# Editing an antibody Fv against the toxin Doc

The target was the bacterial toxin Doc.

Target sequence: MRCVAWRSEWRKRAALDLPQRLRVVHKLQLDELGGQEGVRDEGLLDSALQRPRNQWAYAQADPAMMAAVYAHGIAKNHPFIDGNKRTAGVVCDTFLALNGFLVEASNNEWYEAVLGLAAGEVSDQQFAQWLRDHLVESAR

Starting heavy and light chains, each numbered sequentially: VH: EVKLLESGPGLVAPSESLSITCTISGFSLTHYRVSWIRQPPGKGLEWLGVIWPNGDTYFNSLFKSRLSITRDNSKSQVFLEMDSLQTDDTAMYYCAKGRIYRPGQYWGQGTSVTVSS VL: EIVMTQSPKFMSTSIGDRVNITCKATQNVNNFVTWYQQKPGQSPQALIFLATRRHTGVPARFTGSGSGTDFTLTINNVKSEDLADYFCLQYNEAPLTFGSGTKLEIK

Predicted complex (target, then binder):
């Protein structure tokens, strides 16, 4: 059984698809909530997307840790002109959904968790642990 | 309150099939995994397989060709079927509720299955 | 498959003592280890998940430690109700595999 499911071909496909999906998700967030769209620094975006690939390559990351590193990279590196905090939360959800998981939390709990990560008050490891406490399998 | 209850045939003749029903309450099969584990008398625990909230199943390769796990979400039931039973399949059979990071969080009381002529 | 070598197989201890039970995995399982308690005549009950995290309602005297291949369940201030079999489970990869168990007696 793939209890953690990080070694499957499915995980490889999710990693390949996420950069393009992230750009779409960022635009949708801005269309809904406002702000200037676009990538401020492609190098910082590439760096943010490389961190989970490094974790996956060493086979030492679970879904929660990879999602946390994606979110932290967006929140820390500010690769987009606007909406980096909101996009950090959405990339986390999107990566988890691609892997068959959902975050079970209230909107306030979710907002506070992402804000703590984005403000640097919570490390990616601590955010990953919060995710592990709230992660459930998707019915889809 | 989370509950799981196994119901099985008790006694099965060699070469016949086993069917066990796990009836659950207090949680949804669309949010939690249900695993099957057995414990032969005086021996350790053996993991048999699991059904995920999305309906996907995974089996221990030692039993893969003999096992089937299905469910009926509307009845809150999970079914274990095992073919070609032999005497060394005699065990207590359990179902258990879990998640990716909390496997086997709650267990049923188990149901005893004896394979004998 | 990953083999979990659990020791000791049997332990007799006194109320108030500290007990250590170990599991060693044949390969890296990160922190995906759970500890269970099975009291006589009962089904298993979860104590620890993710190697170190207590399940709700588990007394603080139960602690889990370790990562990678070496894991320990520590029972501090042993009480009479701790009479049970204890076993680990790795869930890093299928098939999920249990340690052989430790029978703890109080005396």
């Amino acid at each position: 059984m793939r209890c953690v499911a990080w070694r499957s071909e499915w995980r490889k496909r999710a990693a390949l698809d996420l950069p393009q999906r992230l750009r779409v998700v960022h635009k949708l967030q801005l269309d809904e909530l406002g702000g200037q769209e676009g990538v401020r620094d492609e190098g910082l975006l590439d760096s943010a997307l490389q961190r989970p690939r490094n974790q996956w390559a060493y086979a030492q990351a679970d879904p929660a840790m990879m999602a946390a590193v994606y979110a932290h990279g967006i929140a820390k590196n500010h690769p987009f002109i606007d909406g980096n905090k909101r996009t950090a939360g959405v990339v986390c959800d999107t990566f988890l959904a691609l892997n068959g998981f959902l975050v079970e939390a209230s909107n306030n709990e979710w907002y506070e968790a992402v804000l703590g990560l984005a403000a640097g008050e919570v490390s990616d490891q601590q955010f990953a642990q919060w995710l592990r406490d709230h992660l459930v399998e998707s019915a889809r | 309150e989370v509950k799981l209850l196994e119901s099985g045939p008790g006694l099965v003749a060699p070469s016949e099939s086993l069917s066990i029903t796990c009836t659950i309450s207090g949680f949804s099969l669309t949010h939690y995994r249900v695993s099957w584990i057995r414990q032969p008398p005086g021996k350790g625990l053996e993991w048999l397989g699991v059904i995920w909230p999305n309906g996907d199943t995974y089996f221990n390769s030692l039993f893969k060709s003999r096992l089937s796990i299905t469910r009926d979400n509307s009845k809150s039931q999970v079914f274990l079927e095992m073919d070609s039973l032999q005497t060394d399949d005699t065990a207590m059979y359990y179902c258990a509720k879990g998640r990716i990071y909390r496997p086997g969080q709650y267990w049923g009381q188990g149901t005893s299955v004896t394979v004998s002529s | 498959e990953i083999v979990m070598t659990q020791s000791p197989k049997f332990m007799s201890t006194s109320i108030g003592d500290r007990v250590n039970i170990t599991c060693k995995a044949t390969q890296n399982v990160n922190n995906f280890v759970t500890w269970y308690q099975q009291k006589p005549g009962q089904s298993p009950q979860a104590l620890i998940f993710l190697a170190t995290r207590r399940h709700t309602g588990v007394p603080a005297r139960f602690t889990g430690s370790g990562s990678g291949t070496d894991f320990t369940l520590t029972i501090n201030n042993v009480k009479s109700e701790d009479l049970a079999d204890y076993f680990c489970l790795q869930y890093n990869e299928a098939p999920l595999t249990f340690g052989s168990g430790t029978k703890l007696e109080i005396k």

Nothing here rests on binding measurements; every structure and every effect was predicted.

## Design 1: heavy Tyr101Phe, light Asn92Ile and Glu93Ile

Heavy Tyr101 lay against Doc's Asp62, Ala64, Arg132 and Leu135, hydrogen bonding to Asp62 and the Ala64 backbone. Light Asn92 grazed Doc's Val4 and Arg7, while light Glu93 had no lasting contact. Carrying Tyr101Phe, Asn92Ile and Glu93Ile, the binder was predicted to attach less firmly than the starting baseline. No reliable pose emerged. Losing the tyrosine hydroxyl may have mattered, but the edits were not tested separately.

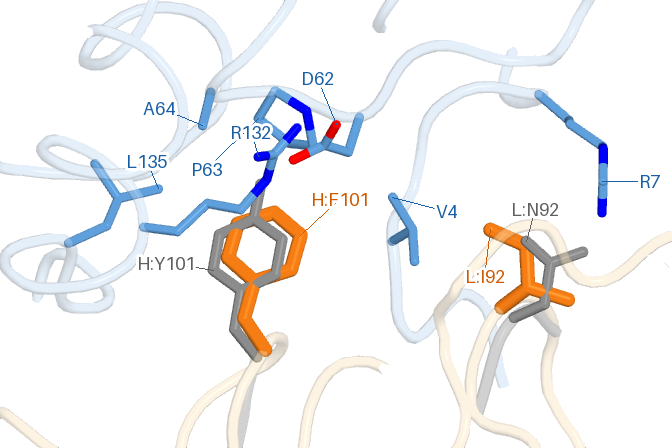
Heavy Tyr101Phe and light Asn92Ile near Doc's Arg7, Asp62 and Ala64, with old side chains gray, new ones orange and target residues blue. Throughout, dashed lines are the polar contacts of just the one model drawn; the discussion ignores those that don't recur across predictions.

## Design 2: heavy His31Arg, Asn54Asp and Arg102Ser

Heavy Asn54 rested on Doc's Arg140. Heavy His31 brushed Doc's Val136 and Glu137, and heavy Arg102 brushed its Asp133. With His31Arg, Asn54Asp and Arg102Ser engineered in, Doc was expected to find the binder a looser partner. The complex could not be placed with confidence, leaving the cause unexplained.

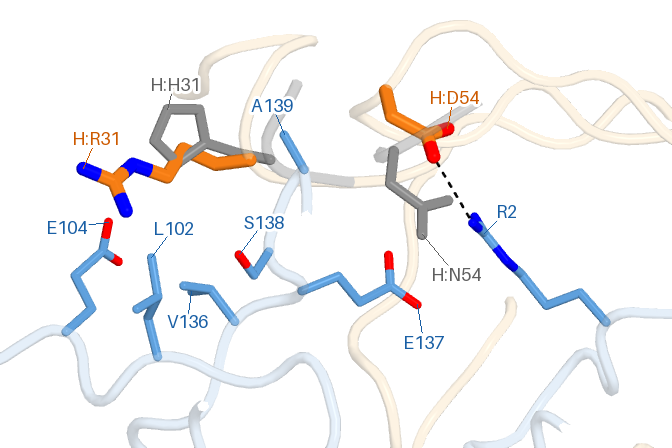
Heavy His31Arg and Asn54Asp beside Doc's Val136, Glu137 and Ala139.

## Design 3: heavy Arg33Asp and Pro53Leu, light Leu96Phe

Heavy Arg33 formed a salt bridge with Doc's Glu137, which heavy Pro53 also touched. Heavy Arg33 and light Leu96 both met Doc's Met1. Swapping in Arg33Asp, Pro53Leu and Leu96Phe left a weaker predicted binder. Its pose was uncertain, though an aspartate facing Doc's Glu137 could have turned attraction into repulsion.

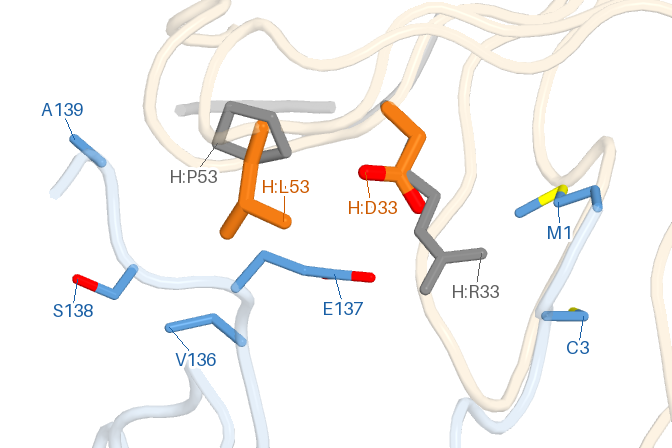
Heavy Arg33Asp and Pro53Leu near Doc's Met1 and Glu137.

## Design 4: light Leu50Asp

Light Leu50, in CDR-L2, leaned on Doc's Arg132. Leu50Asp made predicted binding much stronger, and this design became the baseline.

The aspartate made no salt bridge with Doc's Arg132 and only skimmed its Gln129. Instead, the pose shifted. Heavy Thr30 gained a backbone hydrogen bond with Doc's Ala139, heavy Tyr32 reached its Glu104 and heavy Arg33 met its Trp6, although heavy Arg99 lost a salt bridge to Glu104. The benefit probably came from this reseating, which a smaller side chain may have allowed.

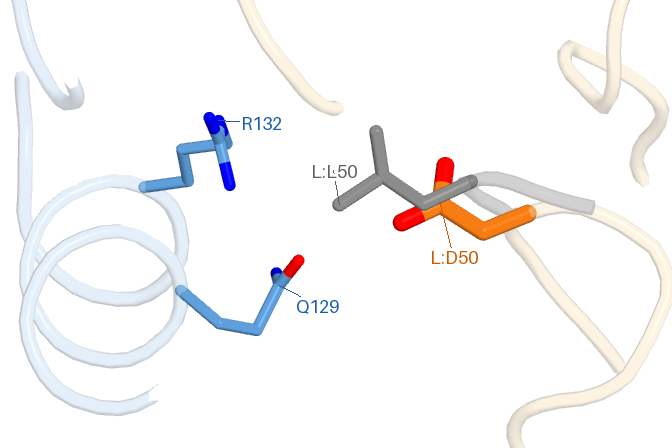
Light Leu50Asp beside Doc's Gln129 and Arg132.

## Design 5: light Tyr91Leu

Light Tyr91, in CDR-L3, sat against Doc's Trp6. The predicted effect of Tyr91Leu was strongly unfavorable for binding. The leucine merely brushed Doc's Ala5, and as the pose moved, heavy Arg33 and Val50 also lost Trp6. The tyrosine ring seemed to help hold the target's tryptophan between the two chains.

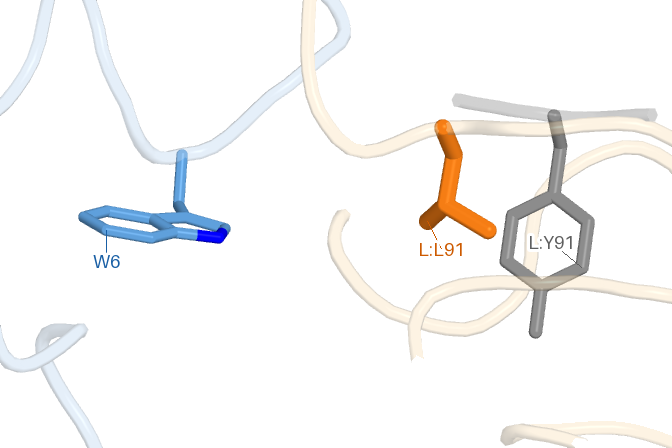
Light Tyr91Leu next to Doc's Trp6.

## Design 6: heavy Tyr32Phe and Ser35Pro

Heavy Tyr32 touched Doc's Val136 and hydrogen bonded to its Glu104, while heavy Ser35 grazed its Trp6. Carrying Tyr32Phe and Ser35Pro, the binder was expected to hold Doc less firmly.

The phenylalanine kept Val136 but lost Glu104, and the proline made no stable contact. The pose shifted, parting heavy Arg33 and Val50 from Doc's Trp6 and bringing light Asp50 near the like charge of Doc's Asp133. The missing hydroxyl or a backbone strained by proline could have been responsible.

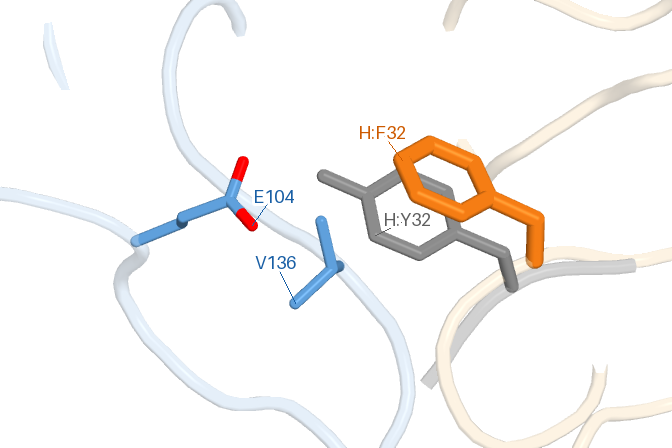
Heavy Tyr32Phe with Doc's Glu104 and Val136.

## Design 7: heavy Ser35Met and Tyr101Glu

Heavy Ser35 sat at the edge of Doc's Trp6. Heavy Tyr101 contacted Doc's Arg7, Ala64, Arg132 and Leu135 and hydrogen bonded to its Asp62. Once Ser35Met and Tyr101Glu were built in, Doc had a much looser predicted partner. No dependable pose was found. Glutamate beside Doc's Asp62 was a plausible liability, as was extra bulk at heavy position 35.

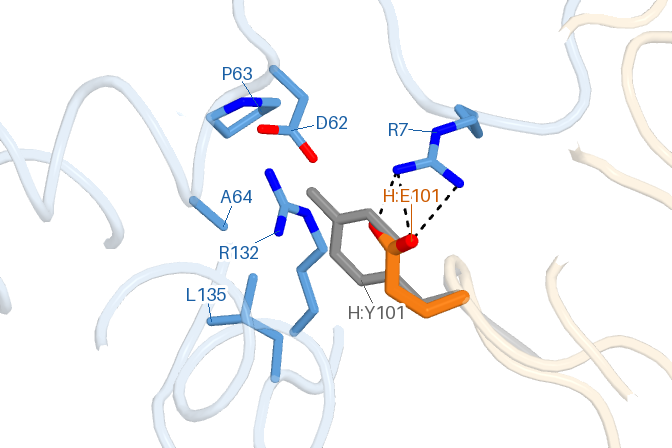
Heavy Tyr101Glu among Doc's Arg7, Asp62, Ala64, Arg132 and Leu135.

## Design 8: heavy Tyr32Ile and Tyr101Arg, light Ala94Ser

Heavy Tyr32 and Tyr101 hydrogen bonded to Doc's Glu104 and Asp62, respectively, and light Ala94 paired backbones with Doc's Val4. Swapping in Tyr32Ile, Tyr101Arg and Ala94Ser left a far weaker binder in the prediction. Again the pose was unresolved. Phenylalanine, glutamate and arginine at heavy position 101 had all accompanied losses, suggesting a need for both ring and hydroxyl, though other edits were always present.

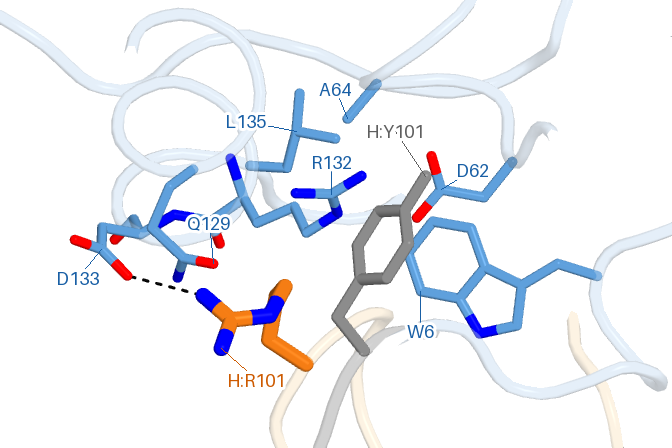
Heavy Tyr101Arg near Doc's Asp62, Ala64, Arg132 and Leu135.

## Design 9: light Asn92Asp

Light Asn92 shared a backbone hydrogen bond with Doc's Trp6. Asn92Asp made computed binding weaker. The aspartate gained a salt bridge with Doc's Arg7, but the backbone bond disappeared. An exposed charge pair, competing with water, perhaps could not repay that loss.

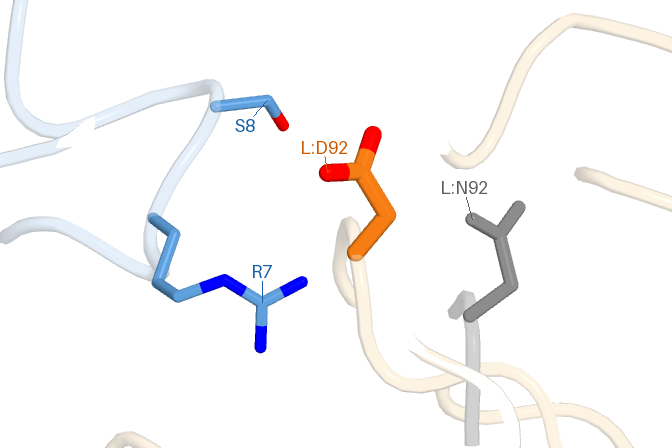
Light Asn92Asp beside Doc's Arg7 and Ser8.

## Design 10: heavy Arg33Tyr and Tyr58Asn, light Asn92Asp

Heavy Arg33 touched Doc's Trp6, hydrogen bonded to its backbone and formed a salt bridge with Doc's Glu137. Heavy Tyr58 met Doc's Val4, and light Asn92 bonded to the Trp6 backbone. Together, Arg33Tyr, Tyr58Asn and Asn92Asp were predicted to be favorable for binding, and all were carried into the new baseline.

Heavy Tyr33 lay against Doc's Trp6, which heavy Ile100 now reached too, while heavy Asn58 had no persistent contact. Light Asp92 combined its salt bridge to Doc's Arg7 with backbone bonds to Arg7 and Ser8. Since Asn92Asp alone had hurt, the gain apparently needed one or both heavy edits, which may have resettled this stretch of the target.

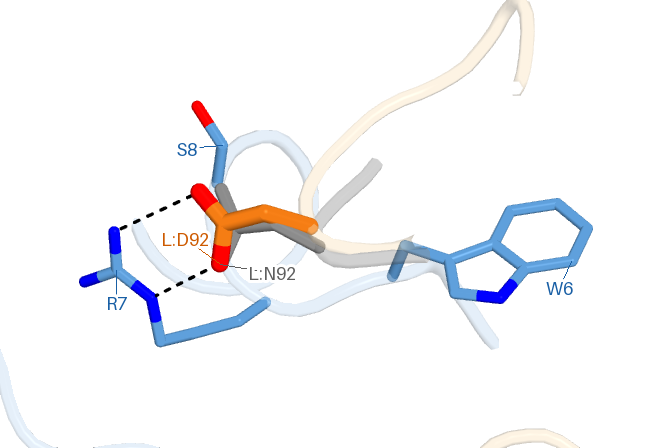
Light Asn92Asp with Doc's Trp6, Arg7 and Ser8.

## Design 11: heavy Pro53Ser

Heavy Pro53, in CDR-H2, rested on Doc's Glu137 and Ala139. Carrying Pro53Ser, the binder was modelled as attaching less firmly. The serine hydrogen bonded to Glu137 but lost Ala139, and heavy Ile100 lost both its contact with Doc's Trp6 and its backbone bond to Glu137. Proline's shape and rigidity were probably worth more than the added polar contacts.

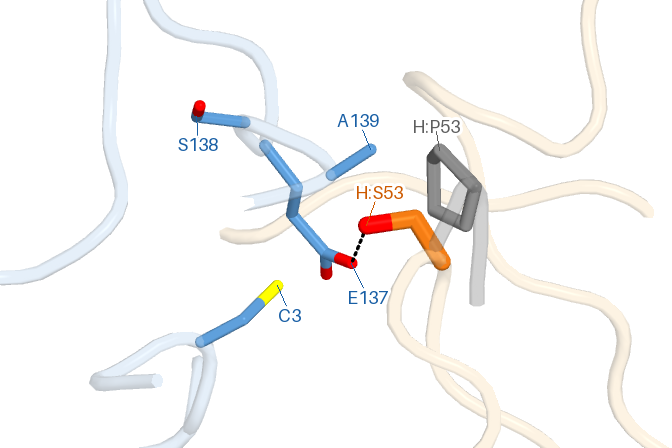
Heavy Pro53Ser beside Doc's Glu137, Ser138 and Ala139.

## Design 12: heavy Asn54Val

Heavy Asn54 touched Doc's Ala139. With Asn54Val engineered in, Doc was predicted to find the binder a far looser partner. The valine still reached Ala139, but heavy Pro53 no longer did; heavy Ile100 lost Doc's Trp6, and light Glu93 lost a hydrogen bond to its Ser8. A branched residue may have distorted the loop, though the contacts did not readily explain so large a drop.

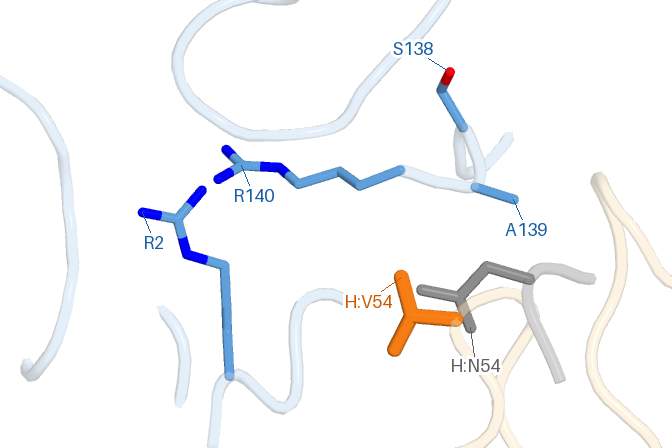
Heavy Asn54Val near Doc's Ser138, Ala139 and Arg140.

## Design 13: heavy Ile100Phe, light Asn28Ile and Ala94Leu

Heavy Ile100, in CDR-H3, fitted against Doc's Trp6, Phe101 and Glu137, with a backbone bond to Glu137. Light Asn28 grazed Doc's Arg7, and light Ala94 touched its Trp6. Swapping in Ile100Phe, Asn28Ile and Ala94Leu left a much weaker predicted binder.

Heavy Phe100 and light Leu94 both still met Doc's Trp6, while light Ile28 made no regular contact. With most contacts retained, the cause was unclear; two larger side chains may have crowded the tryptophan.

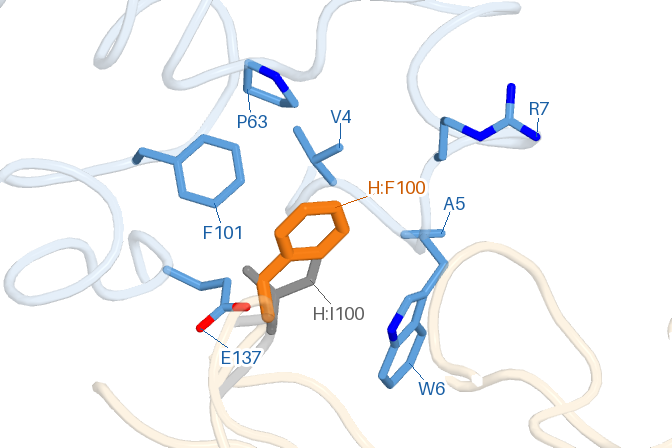
Heavy Ile100Phe among Doc's Ala5, Trp6, Phe101 and Glu137.

## Design 14: light Asn30Arg, Tyr91Trp and Glu93Asp

Light Asn30 touched Doc's Arg7, light Tyr91 lay on its Trp6, and light Glu93 hydrogen bonded to its Ser8. Asn30Arg, Tyr91Trp and Glu93Asp together made predicted binding weaker.

Light Asp93 kept hold of Ser8, but light Arg30 put a positive charge near Doc's Arg7. Light Trp91 scarcely reached Doc's Trp6, and heavy Tyr33 lost it. Repulsion and an ill-fitting ring were both possible causes.

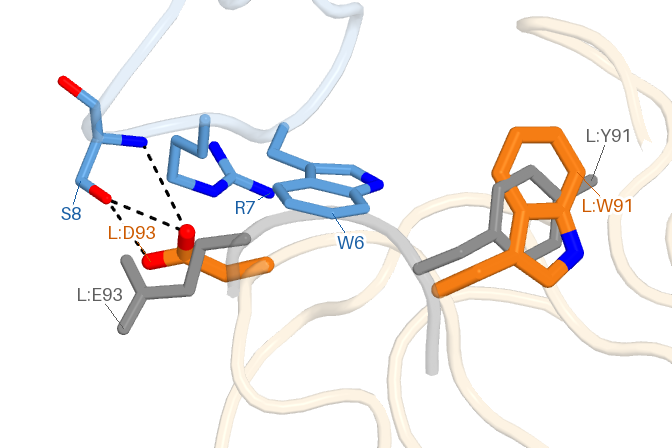
Light Glu93Asp and Tyr91Trp with Doc's Trp6, Arg7 and Ser8.

## Design 15: light Asp50Ser and Arg53Ser

Light Asp50 hydrogen bonded to Doc's Gln129 but sat near its negatively charged Asp133. Light Arg53 touched Gln129 and formed a salt bridge with Asp133. The computed effect of Asp50Ser with Arg53Ser was favorable for binding, and the pair entered the baseline.

Light Ser50 only brushed Doc's Gln129, and light Ser53 made no lasting contact. Heavy Arg99 regained its salt bridge to Doc's Glu104, and heavy His31 replaced heavy Tyr32 in hydrogen bonding to that residue. Removing bulk and repulsion from CDR-L2 may have let the heavy chain settle better, although neither edit was tested alone.

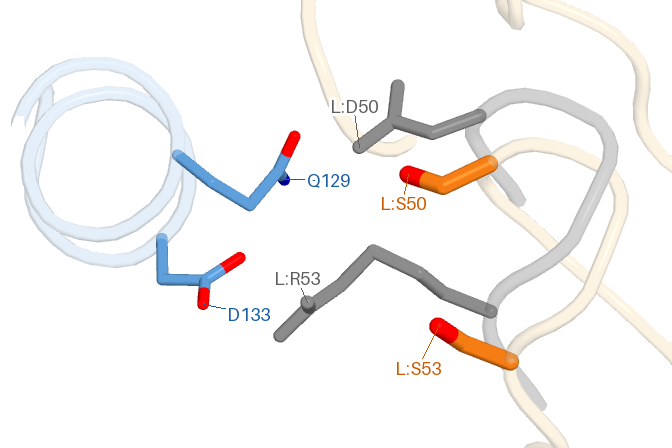
Light Asp50Ser and Arg53Ser facing Doc's Gln129 and Asp133.

## Design 16: heavy Tyr33Glu, Asp56Thr and Ile100Met

Heavy Tyr33 and Ile100 both pressed on Doc's Trp6, with Ile100 also meeting its Phe101 and Glu137. Heavy Asp56 grazed Doc's Met1. Carrying Tyr33Glu, Asp56Thr and Ile100Met, the binder was predicted to attach much less firmly. No trustworthy pose resulted. As in design 3, an acid at heavy position 33 was suspect, here because it replaced a ring beside the tryptophan.

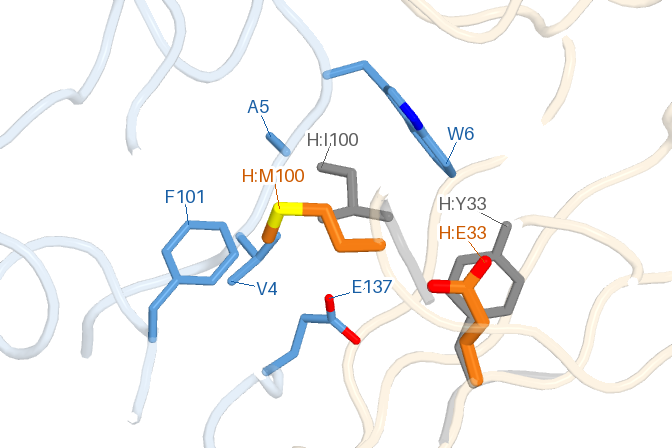
Heavy Ile100Met and Tyr33Glu near Doc's Trp6, Phe101 and Glu137.

## Design 17: light Tyr91Arg

Light Tyr91 made a hydrogen bond through its backbone to Doc's Trp6. With Tyr91Arg built in, Doc had a far looser partner in the model. The pose could not be established. Arginine has the same backbone groups, so the tyrosine side chain probably positioned that bond, a role that leucine and tryptophan also seemed unable to fill.

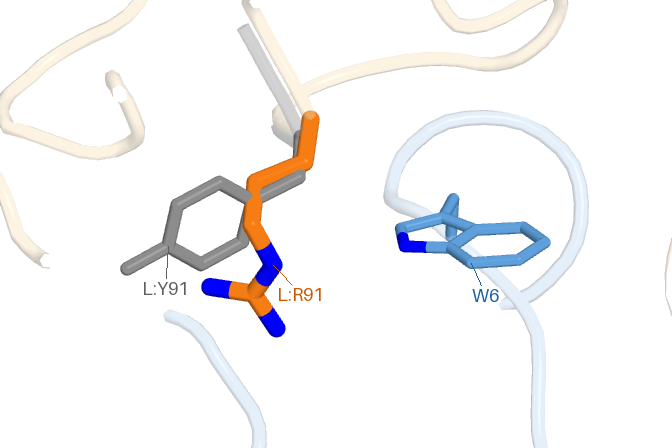
Light Tyr91Arg beside Doc's Trp6.

## The final design

Design 15 was the best overall, with a confidently modelled interface and much stronger predicted binding than the start. It carried heavy Arg33Tyr and Tyr58Asn, and light Leu50Ser (by way of aspartate), Arg53Ser and Asn92Asp.

Final sequences: VH: EVKLLESGPGLVAPSESLSITCTISGFSLTHYYVSWIRQPPGKGLEWLGVIWPNGDTNFNSLFKSRLSITRDNSKSQVFLEMDSLQTDDTAMYYCAKGRIYRPGQYWGQGTSVTVSS VL: EIVMTQSPKFMSTSIGDRVNITCKATQNVNNFVTWYQQKPGQSPQALIFSATSRHTGVPARFTGSGSGTDFTLTINNVKSEDLADYFCLQYDEAPLTFGSGTKLEIK

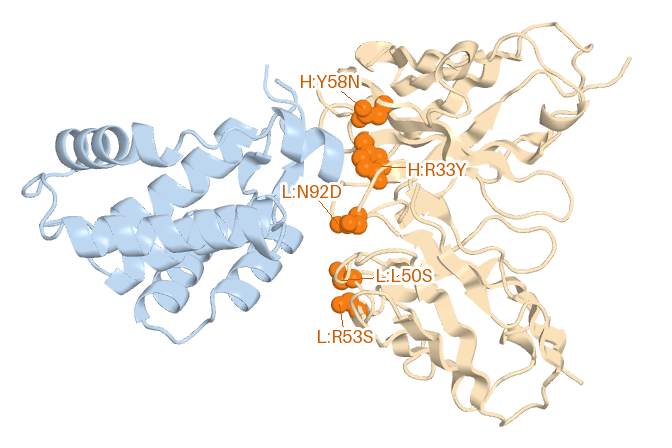
The final complex, with Doc pale blue, the binder pale orange and side chains that differ from the start as orange spheres.

## What Doc wants from a binder

The predictions favored enclosing Doc's Trp6 with aromatic and aliphatic side chains: heavy Tyr33, Trp47, Val50, Trp52 and Ile100, and light Ala94 and Leu96. Light position 91 did best as tyrosine. Next door, light Asp92 and Glu93 held Doc's Arg7 and Ser8, although the aspartate was favored only alongside the heavy edits.

Elsewhere, the models favored keeping heavy Tyr101 against Doc's Asp62 and Ala64, heavy Arg99 and His31 opposite its Glu104, and heavy Pro53 and Asn54 beside its Ala139. Small, neutral residues suited light positions 50 and 53, facing Doc's Gln129 and Asp133.

Designs with an acid at heavy position 33, extra bulk at heavy 100 and light 94, or a positive charge beside Doc's Arg7 fared worse, though these edits never came alone. A new salt bridge or hydrogen bond was not enough when existing packing or backbone bonds were lost in exchange.